# Mutating a nanobody against an HTH arsR-type protein

The target is an HTH arsR-type domain-containing protein from Gemmatimonadota: MPNTHLVRAIEPAALARAADIIKLLGHAERLKIVEVLENNAATVTEIQDALDLPQAIVSQHLAKMRGCDIVAARRDGNHVYYRIVEPKVHHILNCIRHCDT

The starting nanobody, numbered sequentially along its chain: QVQLQESGGGLVQAGGSLRLSCAASEHTDSLNVLGWFRQAPGKEREFVAAIRTKTDKTYYADSVKGRFTISRDNAKRTQYLQMSSLKPEDTAVYYCAATSLYLARFRAEEFEYWGQGTQVTVSS

Here is the predicted structure of the unmutated complex.
């Protein structure tokens, strides 16, 4: 059996990407937005309603997360739906949910 | 480990009123959405009403708007569904539900905690 105590070095590009994700998710409102999106794609209005946040704040957070490829937007008719496209977001949320034990 | 218990179901004539209650076993400060669903025989469980605990904003299925009112009393750890102008098509088992998730939409699979259900029967 290989020695499972050893860990591999993280590739430099993967490390840079992880740093960007961690930096961007270091904001409670952005974490809440990705929580809304975790189960379903949602519009700005749906996110506003779920979190009781102003449109401008939600739109600014979504723009930042879209610029970092954490979320993507899809137009469907007259509505724009956002969804999580970075798989690491789900792992981070699960860690937050379970790490307090 | 929230346990939910419904009460107040029963038989009522069409046009009548009924109030359902749902008590929680412990403080629900971590819950973000409280709701009611119903299931008629041979049908899928369907959304009836929800309330967001942080804003008290309420939401209703189109079939019950204007007739049903969801409310809550946080001190008693209880949510309510006031039903009026009842119709035979409102006949179903009614379930209270709760979740800690921030929901964009209210789908049954997103609710973590469920009561056992209470029968509401509306005679014509």
């Amino acid at each position: 059996m290989p020695n499972t105590h050893l860990v591999r070095a993280i590739e430099p590009a993967a490390l840079a990407r992880a740093a960007d994700i961690i930096k961007l998710l270091g904001h409670a409102e952005r974490l809440k937005i990705v929580e809304v999106l975790e189960n379903n794609a949602a519009t700005v209005t749906e996110i506003q309603d779920a979190l009781d946040l102003p449109q401008a704040i939600v739109s600014q957070h979504l723009a930042k997360m879209r610029g970092c490829d954490i979320v993507a937007a899809r137009r469907d008719g007259n509505h724009v739906y956002y969804r999580i496209v970075e798989p690491k977001v789900h792992h981070i949320l699960n860690c937050i949910r379970h790490c307090d034990t | 480990q929230v346990q939910l218990q419904e009460s107040g179901g029963g038989l009522v004539q069409a046009g009548g009123s009924l109030r359902l209650s749902c008590a929680a076993s412990e403080h629900t400060d971590s819950l973000n959405v409280l709701g009611w669903f119903r299931q008629a025989p041979g049908k899928e469980r369907e959304f009836v009403a929800a309330i967001r605990t942080k804003t008290d904003k309420t939401y209703y299925a189109d079939s019950v708007k204007g007739r049903f009112t969801i409310s809550r009393d946080n001190a008693k750890r209880t949510q309510y569904l006031q039903m009026s102008s009842l119709k035979p098509e409102d006949t179903a088992v009614y379930y209270c539900a709760a979740t800690s998730l921030y929901l964009a939409r209210f789908r049954a699979e997103e609710f973590e905690y469920w009561g056992q259900g209470t029968q509401v029967t509306v005679s014509s």

All structures and effects on binding here come from computation, and none has been measured in an experiment.

## 1. Positions 102 and 103

With Y to F at position 102 and L to M at position 103, the binder is predicted to bind less readily than the starting design, our first baseline.

Both positions are in CDR3. The binder's Y102 rests against the target's E35 and L51, while its L103 only grazes the target's A50. The mutations remove a hydroxyl and swap a branched side chain for a flexible one. The mutant has no reliable docked position, so contacts can't tell us which change matters. We keep the baseline.

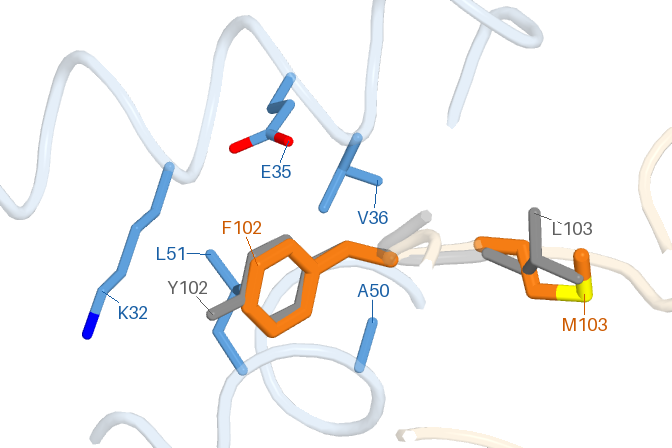
Y to F at 102 and L to M at 103 near the target's E35, A50 and L51, with old side chains in gray, new ones in orange and target residues in blue. Here and below, any dashes link polar atoms that lie close in one sampled model; the text follows the consensus of the predictions, so the two can differ.

## 2. Positions 52 and 57

Next come R to V at position 52 and K to H at position 57, which give a large loss in predicted affinity.

In the baseline, both of these CDR2 residues form salt bridges with the target's D49, and R52 also leans on the target's A50. Valine is short and uncharged, and histidine is mostly neutral. Removing both positive partners of D49 at once may be the trouble, though the mutant can't be placed well enough to check. Neither mutation stays.

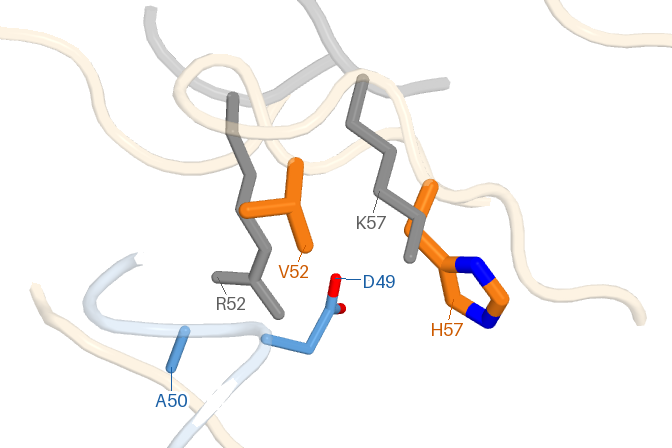
R to V at 52 and K to H at 57, with the target's D49 and A50.

## 3. Positions 55 and 102

Pairing T to S at position 55 with Y to T at position 102 is predicted to be unfavorable for binding.

The binder's T55 normally touches the target's D52, and serine trims just a methyl group from it. The change at 102 is bigger, since threonine has far less surface than a ring to offer the target's E35 and L51. That is a plausible cause, but no dependable model of the complex emerges. The baseline stands.

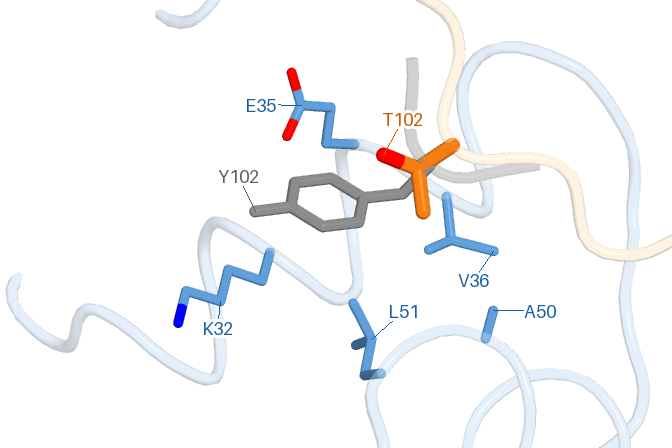
Y to T at 102, with the target's E35, L51 and their neighbors.

## 4. Positions 52 and 104

R to L at position 52 and A to L at position 104, when placed in the baseline, shift predicted binding favorably.

The binder's A104 only brushed the target's V36, A42 and E46. Leucine fits against the target's N40 and E46, and its backbone hydrogen bonds to N40. At 52, leucine gives up the salt bridge but stays in contact with the target's D49.

The rest of CDR2 adjusts. K57 loses its salt bridge to D49 and Y59 its hydrogen bond, while T55 gains a hydrogen bond to the D49 backbone. The binder's K54 leaves the like-charged target residue K32 and meets A50. Close fit seems able to make up for lost charge pairs here. Both mutations enter the new baseline.

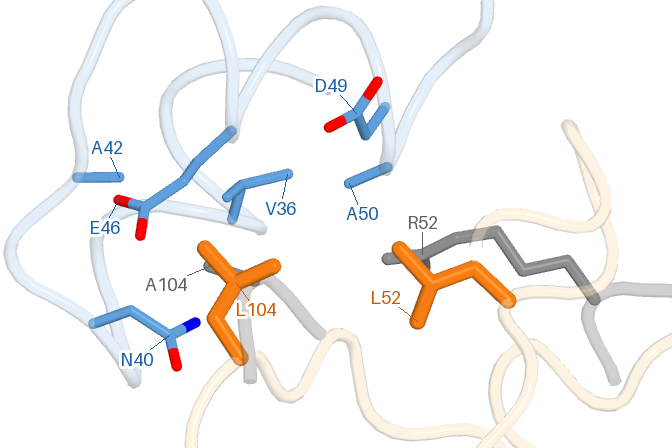
A to L at 104 and R to L at 52, with the target's N40, E46, D49 and A50.

## 5. Positions 52, 103 and 105

This design combines L to T at position 52, L to S at position 103 and R to E at position 105. The expected effect on affinity is strongly detrimental.

The baseline's L52 lies against the target's D49, while L103 and R105 make only faint contacts around the target's N40. Two leucines become small and polar, and a positive charge turns negative beside an acidic surface. The binder's R105 paired with the target's E46 in the starting design, so repulsion is a reasonable guess, but the mutant's placement is too uncertain to confirm it. We drop all three.

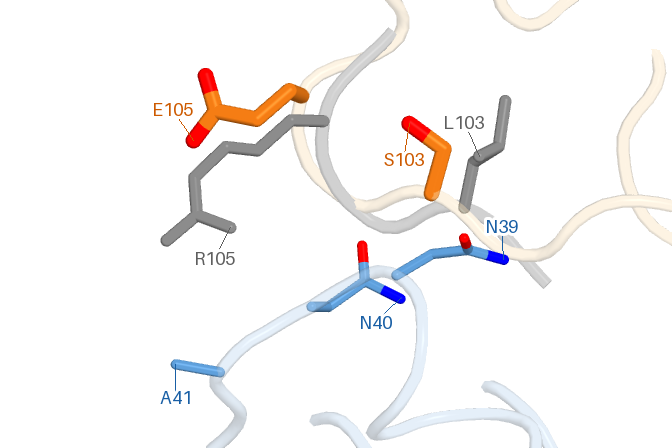
R to E at 105 and L to S at 103, laid onto the earlier design's pose beside the target's N39, N40 and A41.

## 6. Positions 54, 55 and 101

With K to R at position 54, T to S at position 55 and L to K at position 101, the binder is predicted to bind more readily.

Like the lysine before it, R54 touches the target's A50, and it also reaches L51, although its charge comes near the target's K32. The binder's S55 keeps the hydrogen bond to the target's D49 backbone but loses contact with D52. K101, like the old leucine, hardly meets the target's N39.

The arginine's wider reach may help, as may extra positive charge facing an acidic patch. We can't separate the contributions, and all three mutations go forward.

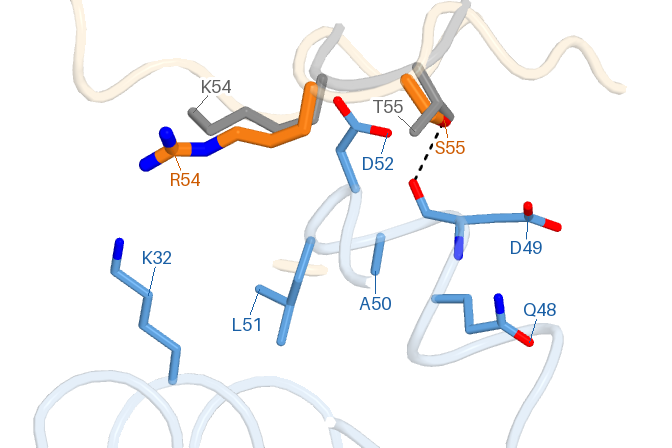
K to R at 54 and T to S at 55, with the target's K32, D49, A50, L51 and D52.

## 7. Positions 52, 54 and 102

Here we have L to R at position 52, R to S at position 54 and Y to L at position 102, and predicted affinity falls steeply.

The baseline's Y102 spreads over the target's E35, V36 and L51, with a backbone hydrogen bond to N40, while R54 covers the target's A50 and L51. Shrinking both probably uncovers much of this patch, and bringing back the original arginine at 52 doesn't compensate. There is no trustworthy docked model to test that reading, and the baseline stays.

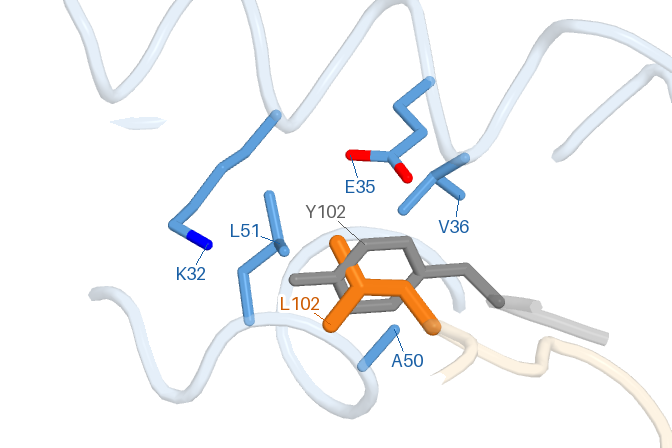
Y to L at 102, with the target's E35, V36, L51 and nearby residues.

## 8. Positions 103 and 104

L to V at position 103 together with L to A at position 104 is computed to be unfavorable for binding.

The binder's 103 loses its contact with the target's N39. At 104, alanine only skims the surface where leucine met the target's N40 and E46, and the backbone hydrogen bond goes too. In CDR2, R54 leaves the target's A50 and L51, and S55 loses its hydrogen bond.

There are gains: K57 recovers its salt bridge to the target's D49, and R105 and R107 engage the target's N40. Apparently they aren't enough in this combination, so we keep the baseline.

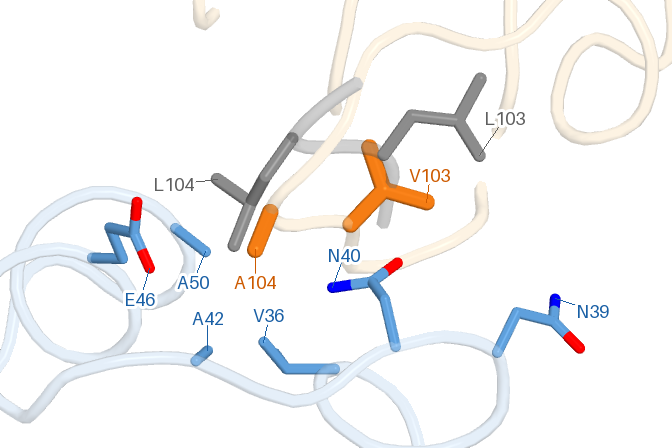
L to A at 104 and L to V at 103, with the target's V36, N39, N40, E46 and A50.

## 9. Positions 52 and 102

L to Y at position 52 and Y to F at position 102, placed in the baseline, shift predicted binding sharply for the worse.

Y52 touches the target's A50 as well as D49, and F102 still covers the target's E35, V36 and L51. However, the binder's 102 and 104 both lose their backbone hydrogen bonds to the target's N40, and L104 picks up contacts with V36 and A42. L103 lets go of the target's N39, and R54 of A50. CDR3 seems to sit differently, perhaps because bulky residues at 52 and 104 are hard to accommodate together. Neither mutation is kept.

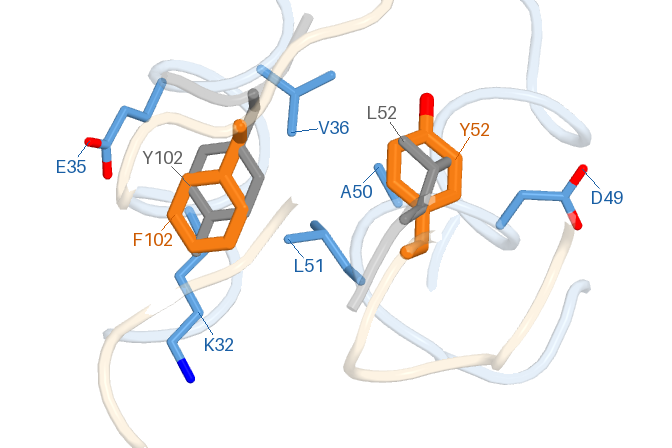
Y to F at 102 and L to Y at 52, with the target's E35, V36, D49, A50 and L51.

## 10. Positions 100 and 102

For S to G at position 100 with Y to F at position 102, the expected effect on affinity is detrimental.

The contacts don't explain it. The binder's position 100 has no lasting contact with the target either way, and F102 keeps all of the tyrosine's contacts. Glycine might make CDR3 floppier, but that is only a guess. The baseline is unchanged.

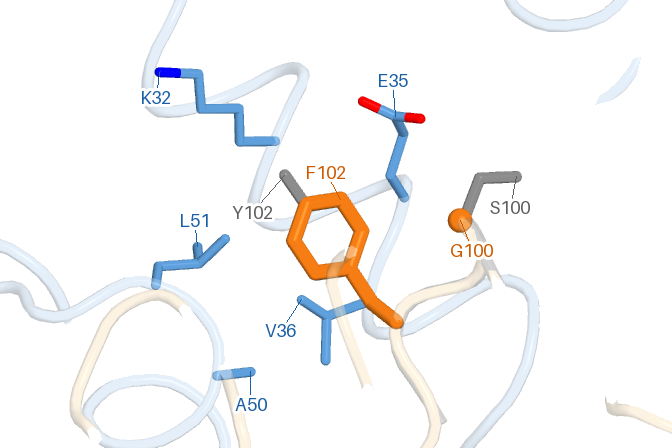
Y to F at 102 and S to G at 100, with the target's E35, V36, L51 and their neighbors.

## 11. Positions 52 and 104

With L to Y at position 52 and L to A at position 104, the binder is expected to bind more readily.

Y52 lies across the target's D49 and A50, while A104 gives up leucine's firmer contacts with the target's N40 and E46. The binder's Y59 regains its hydrogen bond to D49, Y102 makes a backbone hydrogen bond to E35, and R105 settles against N40. In exchange, Y102 leaves the target's V36, and R54 leaves A50 and L51.

Each mutation has already appeared in a design that fared worse, with a different partner. A ring at 52 may therefore work best with a small residue at 104. This pair becomes the baseline.

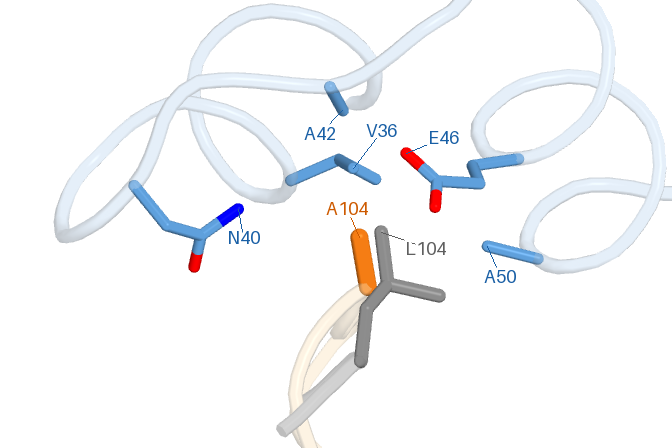
L to A at 104, with the target's V36, N40, A42, E46 and A50.

## 12. Positions 102 and 110

Modelled against the target, Y to F at position 102 with E to L at position 110 gives essentially no change in affinity.

F102 reproduces the tyrosine's contacts with the target's K32, E35 and L51, including the backbone hydrogen bond to E35, so the hydroxyl looks dispensable here. At the binder's 110 in CDR3, a hydrogen bond to the target's N39 becomes a simple surface contact. R54 also returns to the target's L51. With nothing gained overall, the baseline stays.

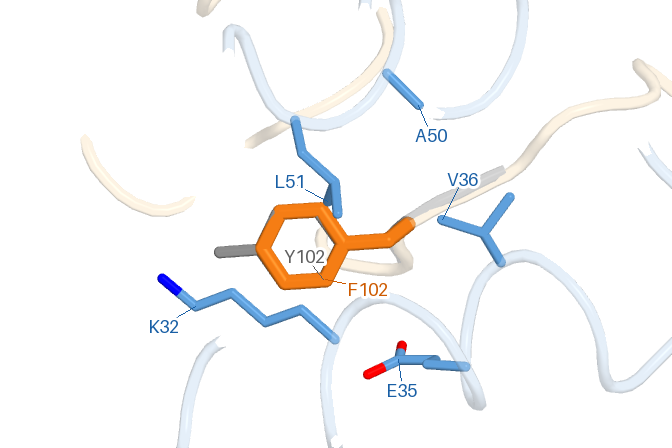
Y to F at 102, with the target's K32, E35, L51 and surrounding residues.

## 13. Positions 54, 105 and 107

The combination of R to S at position 54, R to K at position 105 and R to S at position 107 is predicted to be highly unfavorable.

K105 keeps the salt bridge to the target's E46 and the contact with N40, but it lacks arginine's branched tip and loses the hydrogen bond to the A41 backbone. S107 no longer bonds to the target's N39 backbone. Position 54 stays marginal, though the neighboring S55 loses its hydrogen bond to the target's D49.

The binder's K57 regains a salt bridge to D49, but the lost hydrogen bonds and reduced positive charge probably outweigh it. The arginines stay.

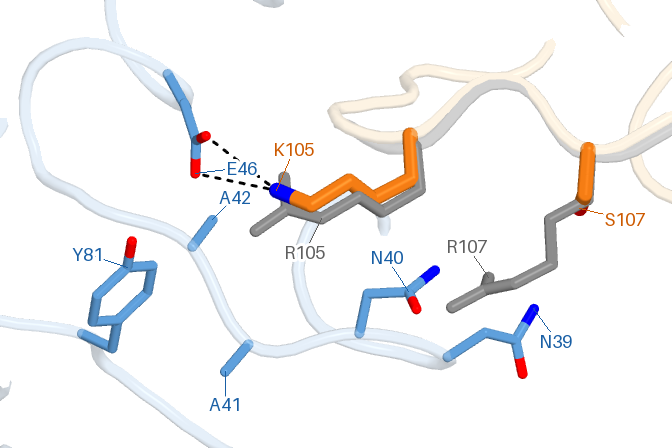
R to K at 105 and R to S at 107, with the target's N39, N40, A41 and E46.

## 14. Positions 52 and 54

Y to F at position 52 and R to E at position 54, introduced into the baseline, shift predicted binding unfavorably.

F52 touches the target's D49 and A50 just as tyrosine did, and the binder's 54 makes only glancing contacts before and after. Charge offers a likelier explanation, since E54 puts an acid near the target's D49 and D52. The missing hydroxyl at 52 could also count. We keep neither mutation.

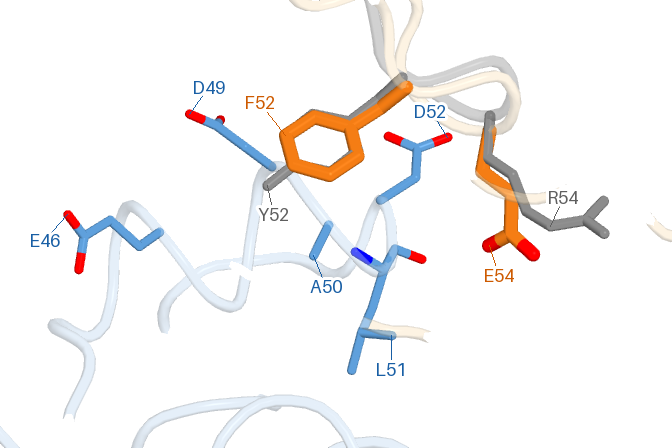
Y to F at 52 and R to E at 54, with the target's D49, A50, L51 and D52.

## 15. Positions 55 and 102

For S to R at position 55 with Y to L at position 102, the expected effect on affinity is severely detrimental.

R55 forms salt bridges with the target's D49 and D52, and its hydrogen bond moves from the backbone of D49 to that of Q48. L102 still touches the target's E35 and L51, but loses K32 and the backbone hydrogen bond to E35. The binder's E110 also loses its bond to the target's N39.

New salt bridges don't guarantee a gain. The loss fits the other designs lacking a ring at 102, though a bulky R55 may contribute. The baseline holds.

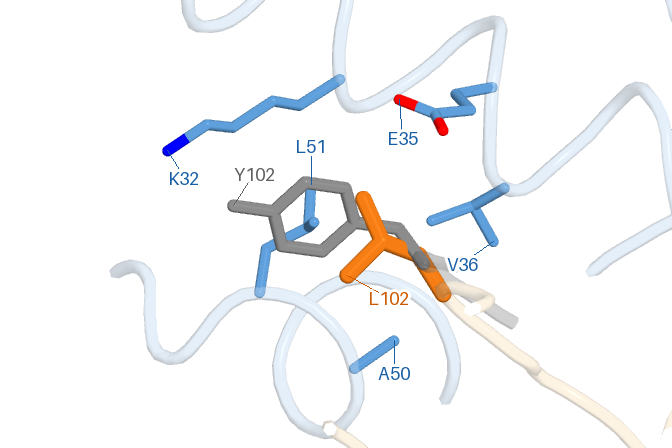
Y to L at 102, with the target's K32, E35, L51 and nearby residues.

## 16. Positions 30 and 102

With S to R at position 30 and Y to F at position 102, the binder is predicted to bind about as before.

Position 30, in CDR1, makes no persistent contact with the target as either residue, so added positive charge seems to do little there. F102 again preserves the tyrosine's contacts, and R54 again picks up the target's L51. We keep the baseline.

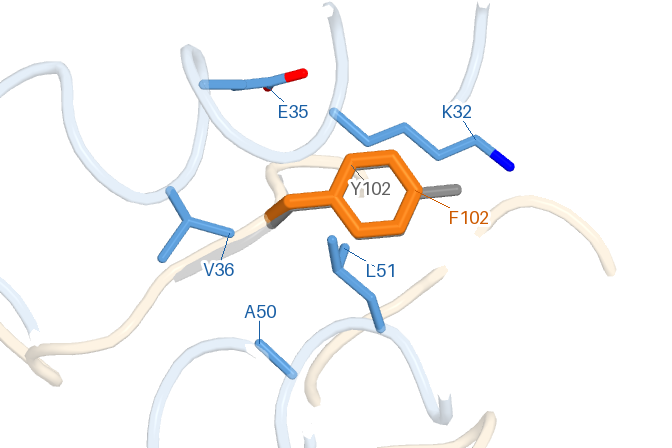
Y to F at 102, with the target's K32, E35, V36, A50 and L51.

## The best design and what the target wants

Design 11 is the best overall: QVQLQESGGGLVQAGGSLRLSCAASEHTDSLNVLGWFRQAPGKEREFVAAIYTRSDKTYYADSVKGRFTISRDNAKRTQYLQMSSLKPEDTAVYYCAATSKYLARFRAEEFEYWGQGTQVTVSS

It differs from the start by R to Y at position 52, K to R at 54, T to S at 55 and L to K at 101, with 104 back to alanine. Its predicted binding is far better than the starting design's, and its modelled interface is moderately confident.

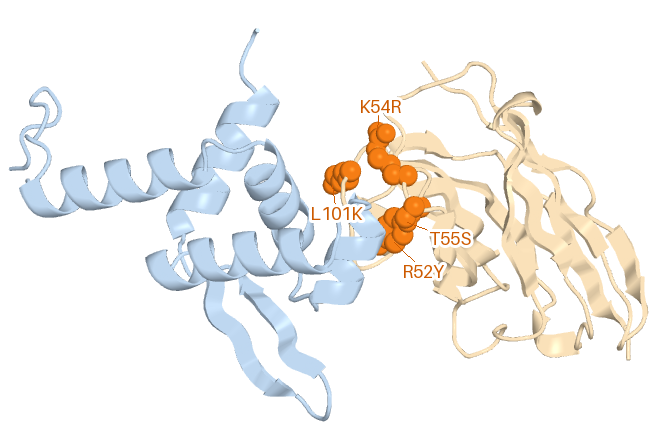
The final complex, with the target in pale blue, the binder in pale orange and side chains that differ from the start as orange spheres.

Because mutations always came in groups, the lessons about single positions are inferences. The predictions favor an aromatic ring at the binder's 102, against the target's K32, E35 and L51. Phenylalanine can match tyrosine in the best design, while every design with leucine or threonine there fares worse.

In CDR2, they favor surrounding the target's D49: tyrosine at 52, a small hydroxyl-bearing residue at 55 to bond with its backbone, and the original K57 and Y59 alongside. Tyrosine at 52 does best with alanine at 104. In CDR3, they favor arginines at 105 and 107, which bond to the target's backbone at A41 and N39, with R105 also pairing with E46. Position 110 looks more tolerant.

The predictions argue against acids at 54 or 105, against stripping away the arginines that face this acidic surface, and against adding salt bridges at the expense of the ring and the backbone hydrogen bonds.